The target is CheA from Bacillota, the histidine kinase of bacterial chemotaxis signalling; the sequence here may cover just one domain.

Target sequence: MDMSQYLGIFLDEAREHLQNLNDQLMTLEERSDDSELLNSIFRSAHTLKGSSGQMGFNNMMELTHTMENVFDALRNKKITASRDMVDVSF

The site is a mostly helical surface, with nonpolar target residues such as L7, L11, L18, F57, M60 and L63 among polar ones such as R15, E29 and N59. The binder is a 92-residue minibinder that meets it with three helices.

Starting design: MADDLEEFFERLREIVRERYEEDGLPEGEFLADLDFIDSLEDELYDIFEEAADQLEYLLRRFGVPDYSVDKVFDLIDEVFAEIERYRRRRRR

Backbone model:
């Protein structure tokens, strides 16, 4: 199997995941507590991290791992607590 | 950070050069293969930029309490610097 064929598959997959993430992040602004949306976003980031790691694209893997961590923090309500504090601080 | 992606594509080009020199790849096909690799590299860096843009947007829009925000923005800056270095190489 040609390495360029593996790269082509990765690029198609990554583009799809990033487009979905972009759309889902825009929706998340309106529904920041939608657990199904947060889970879907987390899955996309997790898959992209795994694909990047398989290809050996360590810089991409580090970026997507960081995205995964941010989404995990959002899911665990740490960002929600921060929003409540910001409202008080205004 | 530039080393991972740059090295990957140099290995791909070396494989194509070996086929041209040793296996008798026609010159037209050799040049087309190099052009294809160039287009894949451009696309990968575009995807890399999109991922960095999305992470930056996420951080600015939603915040990350109790997380090392400075380290994450340093990572984003490194990625953008790598993209800029790649684009300068291509414009020469």
């Amino acid at each position: 199997m040609d390495m360029s064929q593996y790269l082509g598959i990765f690029l198609d997959e990554a583009r799809e995941h990033l487009q979905n993430l972009n759309d889902q992040l825009m929706t998340l602004e309106e529904r920041s507590d939608d657990s199904e949306l947060l889970n879907s976003i987390f899955r996309s980031a997790h898959t992209l991290k795994g694909s990047s790691g398989q290809m050996g694209f360590n810089n991409m893997m580090e970026l997507t791992h960081t995205m995964e961590n941010v989404f995990d923090a959002l899911r665990n309500k740490k960002i929600t607590a921060s929003r409540d504090m910001v409202d008080v601080s205004f | 950070m530039a080393d991972d992606l740059e090295e990957f594509f140099e290995r791909l080009r070396e494989i194509v050069r070996e086929r041209y020199e040793e296996d008798g790849l026609p010159e037209g096909e050799f040049l087309a293969d190099l052009d294809f690799i160039d287009s894949l590299e451009d696309e990968l860096y575009d995807i890399f930029e999109e991922a960095a843009d999305q992470l930056e947007y996420l951080l600015r829009r939603f915040g990350v309490p109790d997380y090392s925000v400075d380290k994450v923005f340093d990572l984003i800056d490194e990625v953008f610097a790598e993209i800029e270095r790649y684009r300068r190489r291509r414009r020469r």

Nothing here is measured: all structures and outcomes are computed predictions. Each round makes its swaps in the binder, starting from the best design so far.

Round 1. With F62L/V79F, the complex is predicted to form far less readily. Binder F62, on helix 2, lies against target L28 and E29, and binder V79, on helix 3, against target L63. One side chain shrinks while the other grows, but the variant has no reliable pose to show which matters.

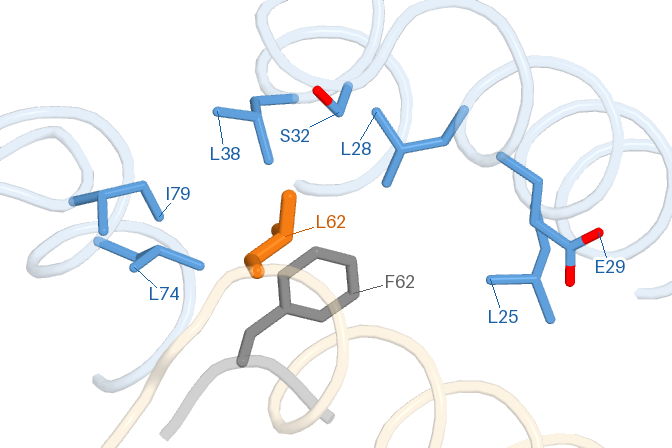
F62L near target L28, E29 and L74, with the old side chain gray, the new one orange and target residues blue. The close-ups each come from a single predicted structure, whose polar contacts are dashed; the text follows the consensus of the predictions, so the two can differ.

Round 2. The I47V/Q54E variant is expected to bind much more weakly. On helix 2, binder I47 nestles among target L11, A14, L18 and M60, while binder Q54 hydrogen-bonds to the target L18 backbone. Valine offers less nonpolar surface, and glutamate cannot donate that bond. Either could hurt, though the variant's placement is uncertain.

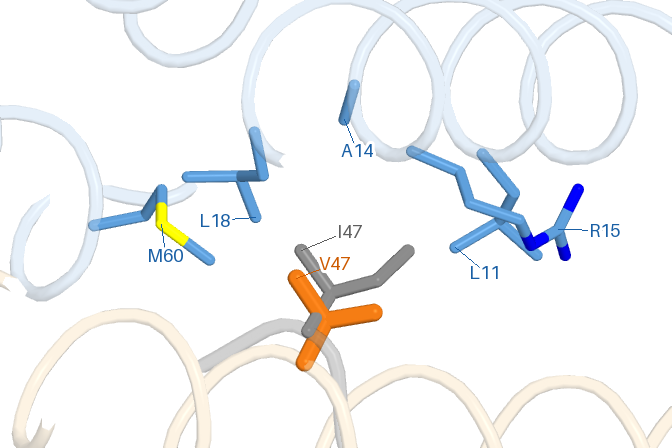
I47V, overlaid on the earlier design's pose, with target L11, A14, L18 and M60.

Round 3. In prediction, L75R/V79W binds less tightly than the best design so far. Binder L75 and V79 share target L63, and L75 also reaches target E62. A charge and a bulky ring may suit this leucine contact poorly, but no dependable pose confirms it.

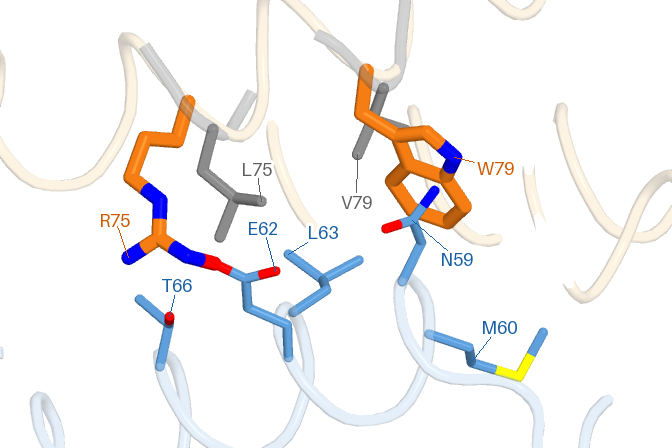
L75R/V79W beside target N59, E62 and L63.

Round 4. Carrying D4E/A52L, the binder is modelled to engage the target far less readily. Binder D4, on helix 1, only grazes target G56, N58 and N59, and binder A52, on helix 2, grazes target L63. Leucine might crowd the latter spot, but these faint contacts do not explain the loss, and the new pose is unresolved.

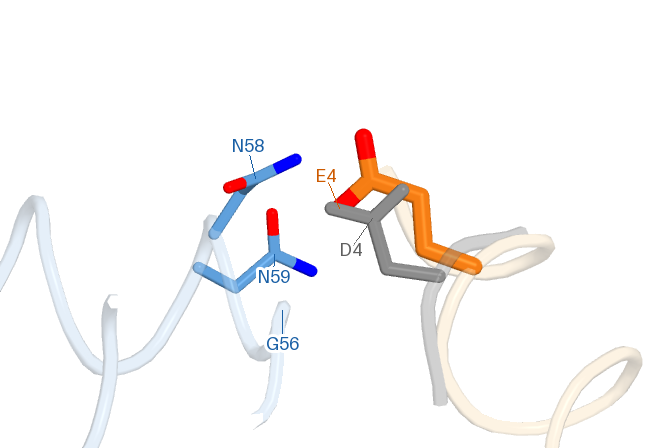
D4E, overlaid on the earlier design's pose, near target G56, N58 and N59.

Round 5. F8I/F62E comes out as a large predicted loss for binding. Binder F8, on helix 1, covers target M3, L7, M55 and F57. Both swaps remove a ring, and binder E62 would bring a like charge toward target E29. These are only plausible causes, since the variant cannot be placed with confidence.

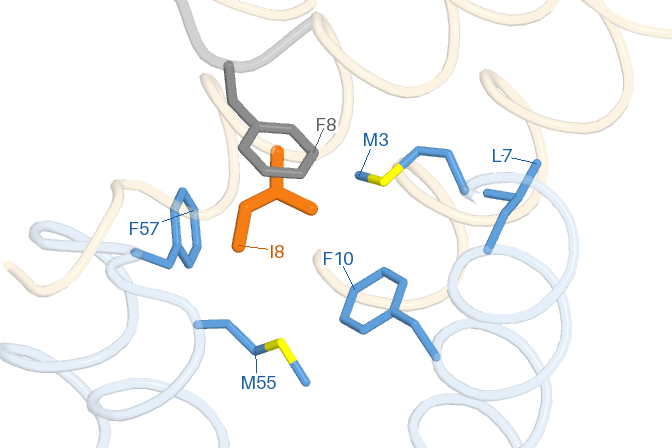
F8I with target M3, L7, M55 and F57.

Round 6. M1N/I47F sharply weakens predicted binding. Binder M1, at the start of the chain, hardly meets target N59, whereas binder I47 is surrounded by nonpolar target residues. A ring may be too large there, though again no trustworthy pose emerges.

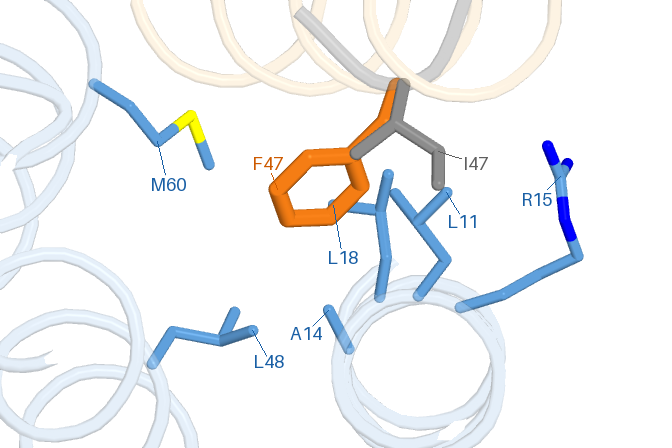
I47F among target L11, A14, L18 and M60.

Round 7. With L55M/L75R, the computed complex forms much less readily. Binder L55, on helix 2, rests against target T66 and M67. Methionine is more flexible, and arginine again replaces the binder leucine next to target L63. With the pose in doubt, neither swap can be singled out.

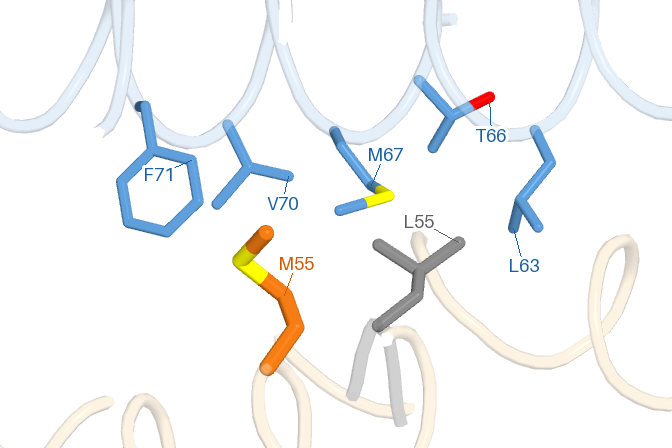
L55M beside target L63, T66 and M67.

Round 8. The D4V/L75M variant is expected to show far weaker binding. Valine removes the binder's acid near target N58 and N59, while methionine changes the shape offered to target E62 and L63. The model settles on no clear arrangement, so the cause stays open.

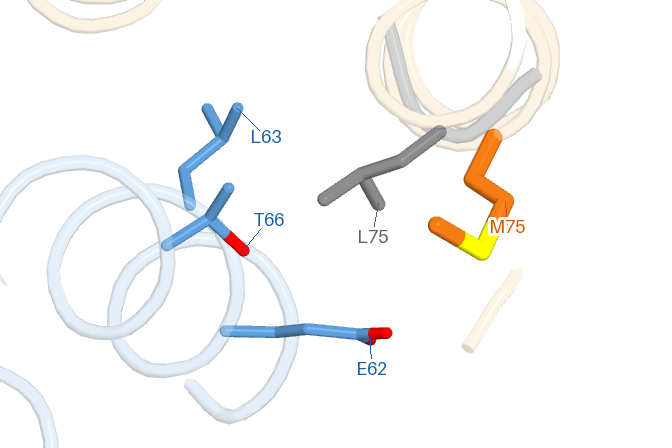
L75M, overlaid on the earlier design's pose, with target E62, L63 and T66.

Round 9. L12F/F48L is predicted to bind more tightly, and both swaps are carried forward. On helix 1, binder F12 keeps the leucine's contact with target M3 and adds target S4. On helix 2, binder L48 keeps target N59 and M60 but gives up L63.

Elsewhere, binder L40 gains target S4, while binder F8 loses target L7 and binder V64 loses target V70. The smaller residue at 48 may let the helix seat better, but the contacts alone do not establish that.

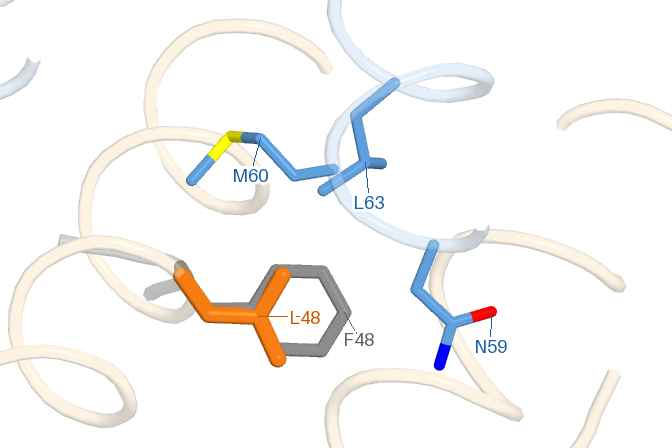
F48L beside target N59, M60 and L63.

Round 10. Given D4E/Q54I, the binder is modelled to bind much more readily, and this becomes the best design so far. Binder D4 touches only target N58. The longer E4 also reaches target F57 and hydrogen-bonds to N58 and to the backbone of N58 and N59. Binder I54 trades the bond to the target L18 backbone for close contact with target L18, N22 and M67, and binder E50 gains a hydrogen bond to target N22.

Both changes look useful: an acid long enough to reach the backbone, and a nonpolar side chain on a largely nonpolar patch. D4E also appears in round 4, so its value may depend on the accompanying swap or the changed background.

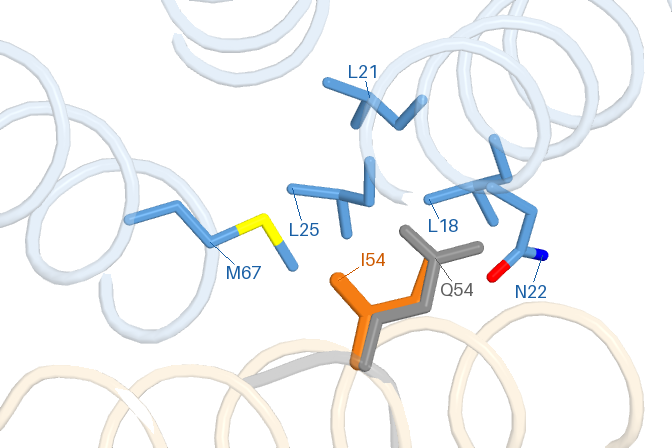
Q54I with target L18, N22 and M67.

Round 11. F62Y/V64L makes little difference to predicted binding and is not kept. Binder F62 now lies against target L28, L74 and A81, and tyrosine retains the latter two. In the binder's loop, V64 only brushes target F90, while L64 meets target T66 and V70. Binder A52 loses target L63, so gains and losses may cancel.

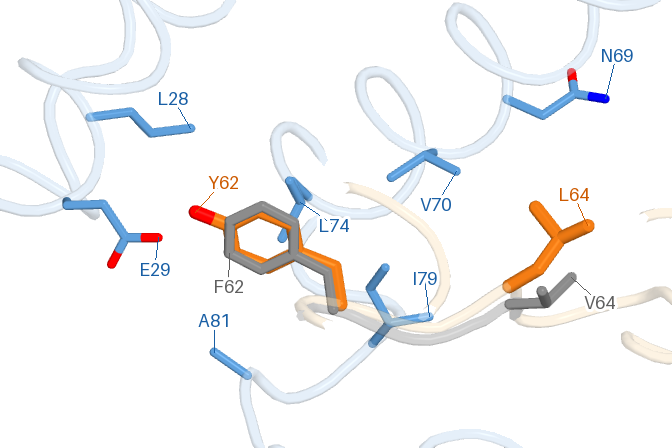
F62Y/V64L near target L28, V70, L74 and A81.

Round 12. S68G/E82I weakens computed binding. Binder loop position 68 has no lasting target contact either way. On helix 3, binder E82 hydrogen-bonds to target N59, which isoleucine cannot do, and binder L44 also loses target F10. The missing bond is a likely cause, though glycine could also loosen the loop.

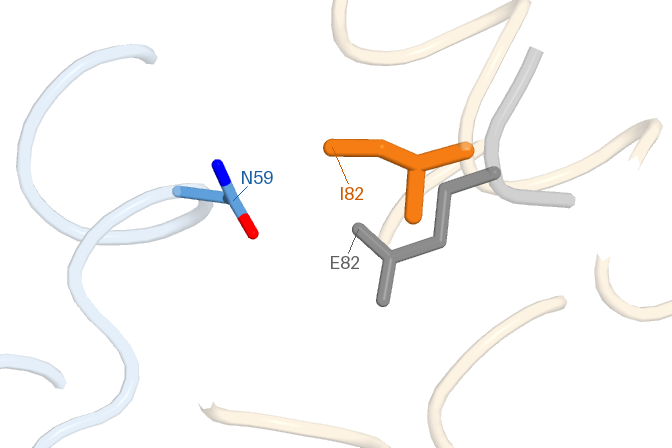
E82I beside target N59.

Round 13. With F12L/F80N, the complex is predicted to form about as readily, and the swaps are not kept. Binder L12 holds target M3 but lets go of S4, and binder position 80 makes no steady contact before or after. Binder L44, F62 and Y67 lose target F10, L28 and N69 respectively, at little apparent cost. This hints that F48L matters more in round 9, although F80N clouds the comparison.

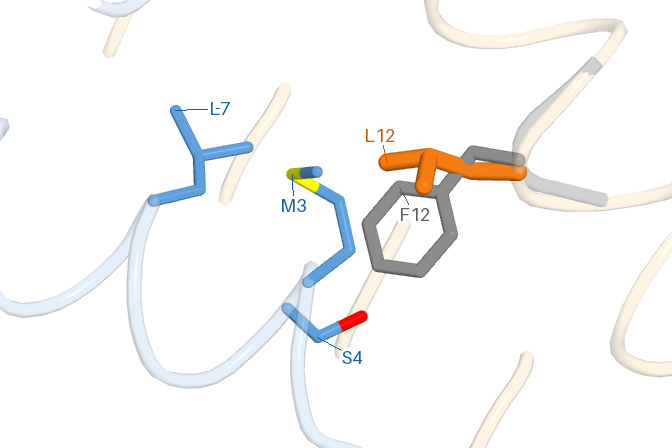
F12L with target M3, S4 and L7.

Round 14. The E50V/A51Y variant is expected to bind far more weakly. On helix 2, binder V50 still touches target L18 but loses the hydrogen bond to target N22. Binder A51 sits against target M60, whereas tyrosine reaches target L18, L48, T64 and M67. Binder L44, I47 and A52 meanwhile lose target F10, M60 and L63, suggesting that the ring wedges the helix out of position.

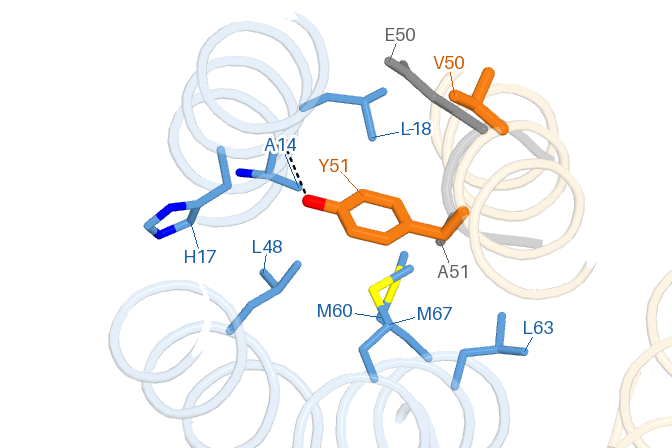
E50V/A51Y near target L18, L48, M60 and M67.

Round 15. L59W/L75H binds less tightly in the model. Binder position 59 stays marginal, skimming target V86 instead of V70. Binder H75 keeps target E62 and L63 and adds hydrogen bonds to target E62 and the N59 backbone, but binder A52 loses target L63 and binder P65 loses target A73. The new bonds may not repay the cost of burying a polar ring, or the tryptophan may disturb the fit.

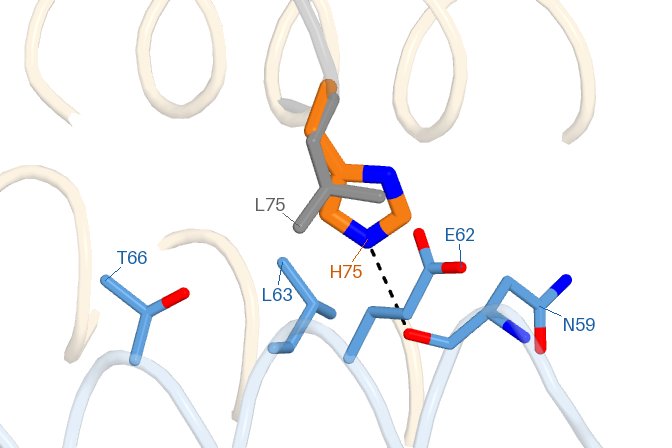
L75H with target N59, E62 and L63.

Round 16. Carrying E4R/Y57H, the binder is predicted to bind much less readily. Binder R4 merely grazes target G56 and N58, losing the glutamate's hydrogen bonds. On helix 2, binder H57 preserves the tyrosine's bond to target E29, while binder Y67 loses its bond to target N69. Position 4 is the likelier cause, as arginine cannot accept bonds from backbone amides.

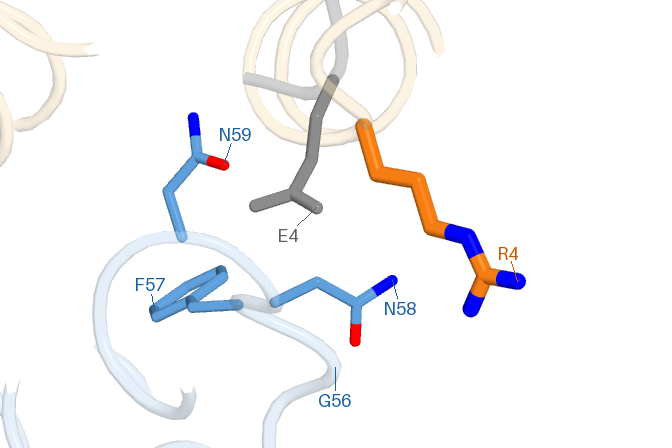
E4R near target G56, F57, N58 and N59.

Round 17. E4K/F62M is a large loss for modelled binding. Binder K4 makes no lasting target contact, and binder M62 keeps target L74 and A81 but drops L28. Binder D3 picks up a bond to the target N59 backbone, while binder L44 and R61 lose close contact with target F10 and E29. Tyrosine at 62 also drops target L28 without evident harm, so suspicion falls mainly on the lysine.

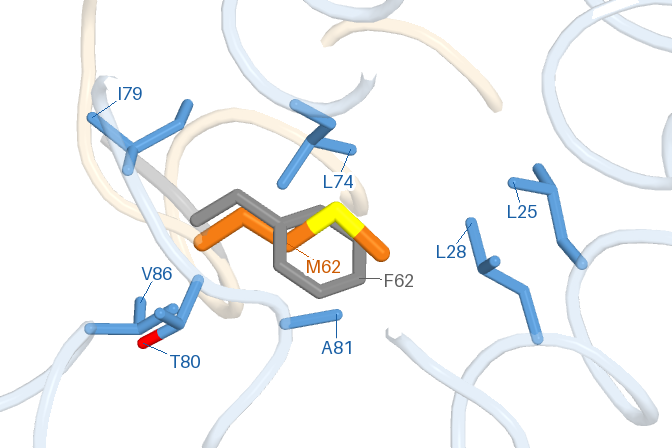
F62M with target L28, L74 and A81.

Round 18. E4A/G63L weakens predicted binding. Binder A4 has no steady hold on the target. In the binder's loop, G63 only skims target V70 and I79, while leucine meets target M85. Binder L40, P65 and Y67 lose target S4, A73 and N69. A decline without an added positive charge suggests that the glutamate's bonds matter in themselves.

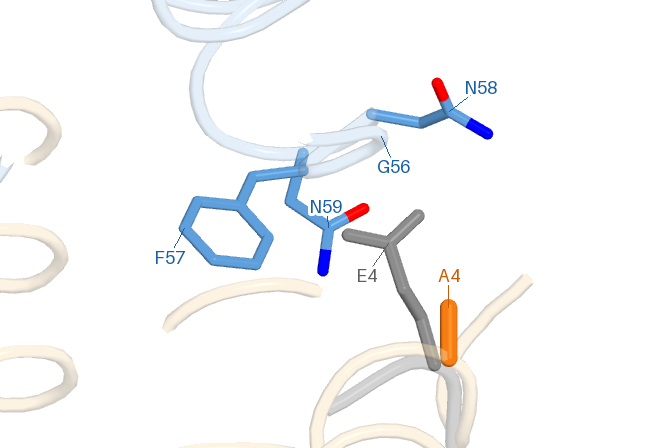
E4A near target G56, F57, N58 and N59.

The best design overall is that of round 10, D4E/L12F/F48L/Q54I relative to the start. It is predicted to bind far better than the starting design, with a confidently modelled interface.

Final design: MADELEEFFERFREIVRERYEEDGLPEGEFLADLDFIDSLEDELYDILEEAADILEYLLRRFGVPDYSVDKVFDLIDEVFAEIERYRRRRRR

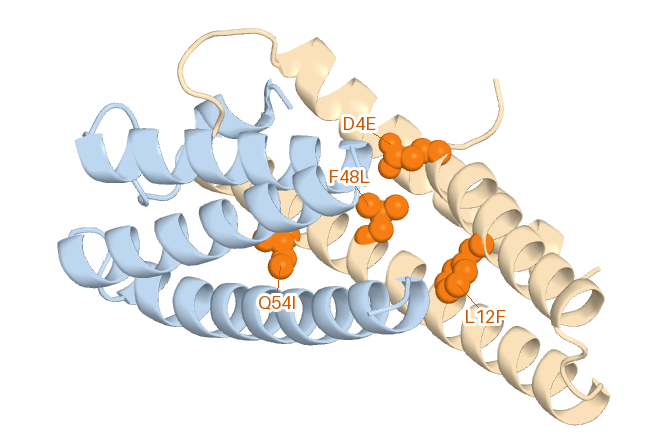
The whole final complex, with the target pale blue, the binder pale orange and side chains that differ from the start as orange spheres.

Since swaps come in pairs, preferences at single positions remain inferences. The predictions favor a nonpolar core along binder helix 2: L44, I47, L48, I54, L55 and L58 against target L11, L18, M60, L63, M67 and their neighbours, with small alanines at binder 51 and 52. Binder F8 covers target M3 and F57, and binder L75 and V79 cover target L63. Binder position 62 appears to accept phenylalanine or tyrosine, and position 12 phenylalanine or leucine.

Around that core, the predictions favor binder E4 reaching the target N58 and N59 backbone, with binder E50 and E82 bonding to target N22 and N59. Salt bridges from binder E43 to target R15 and from binder R61 to target E29 are also present, though untested. The changes to avoid, on this evidence, are basic or short nonpolar residues at binder position 4, bulk at 51, 52 or 79, resizing I47, and replacing L75.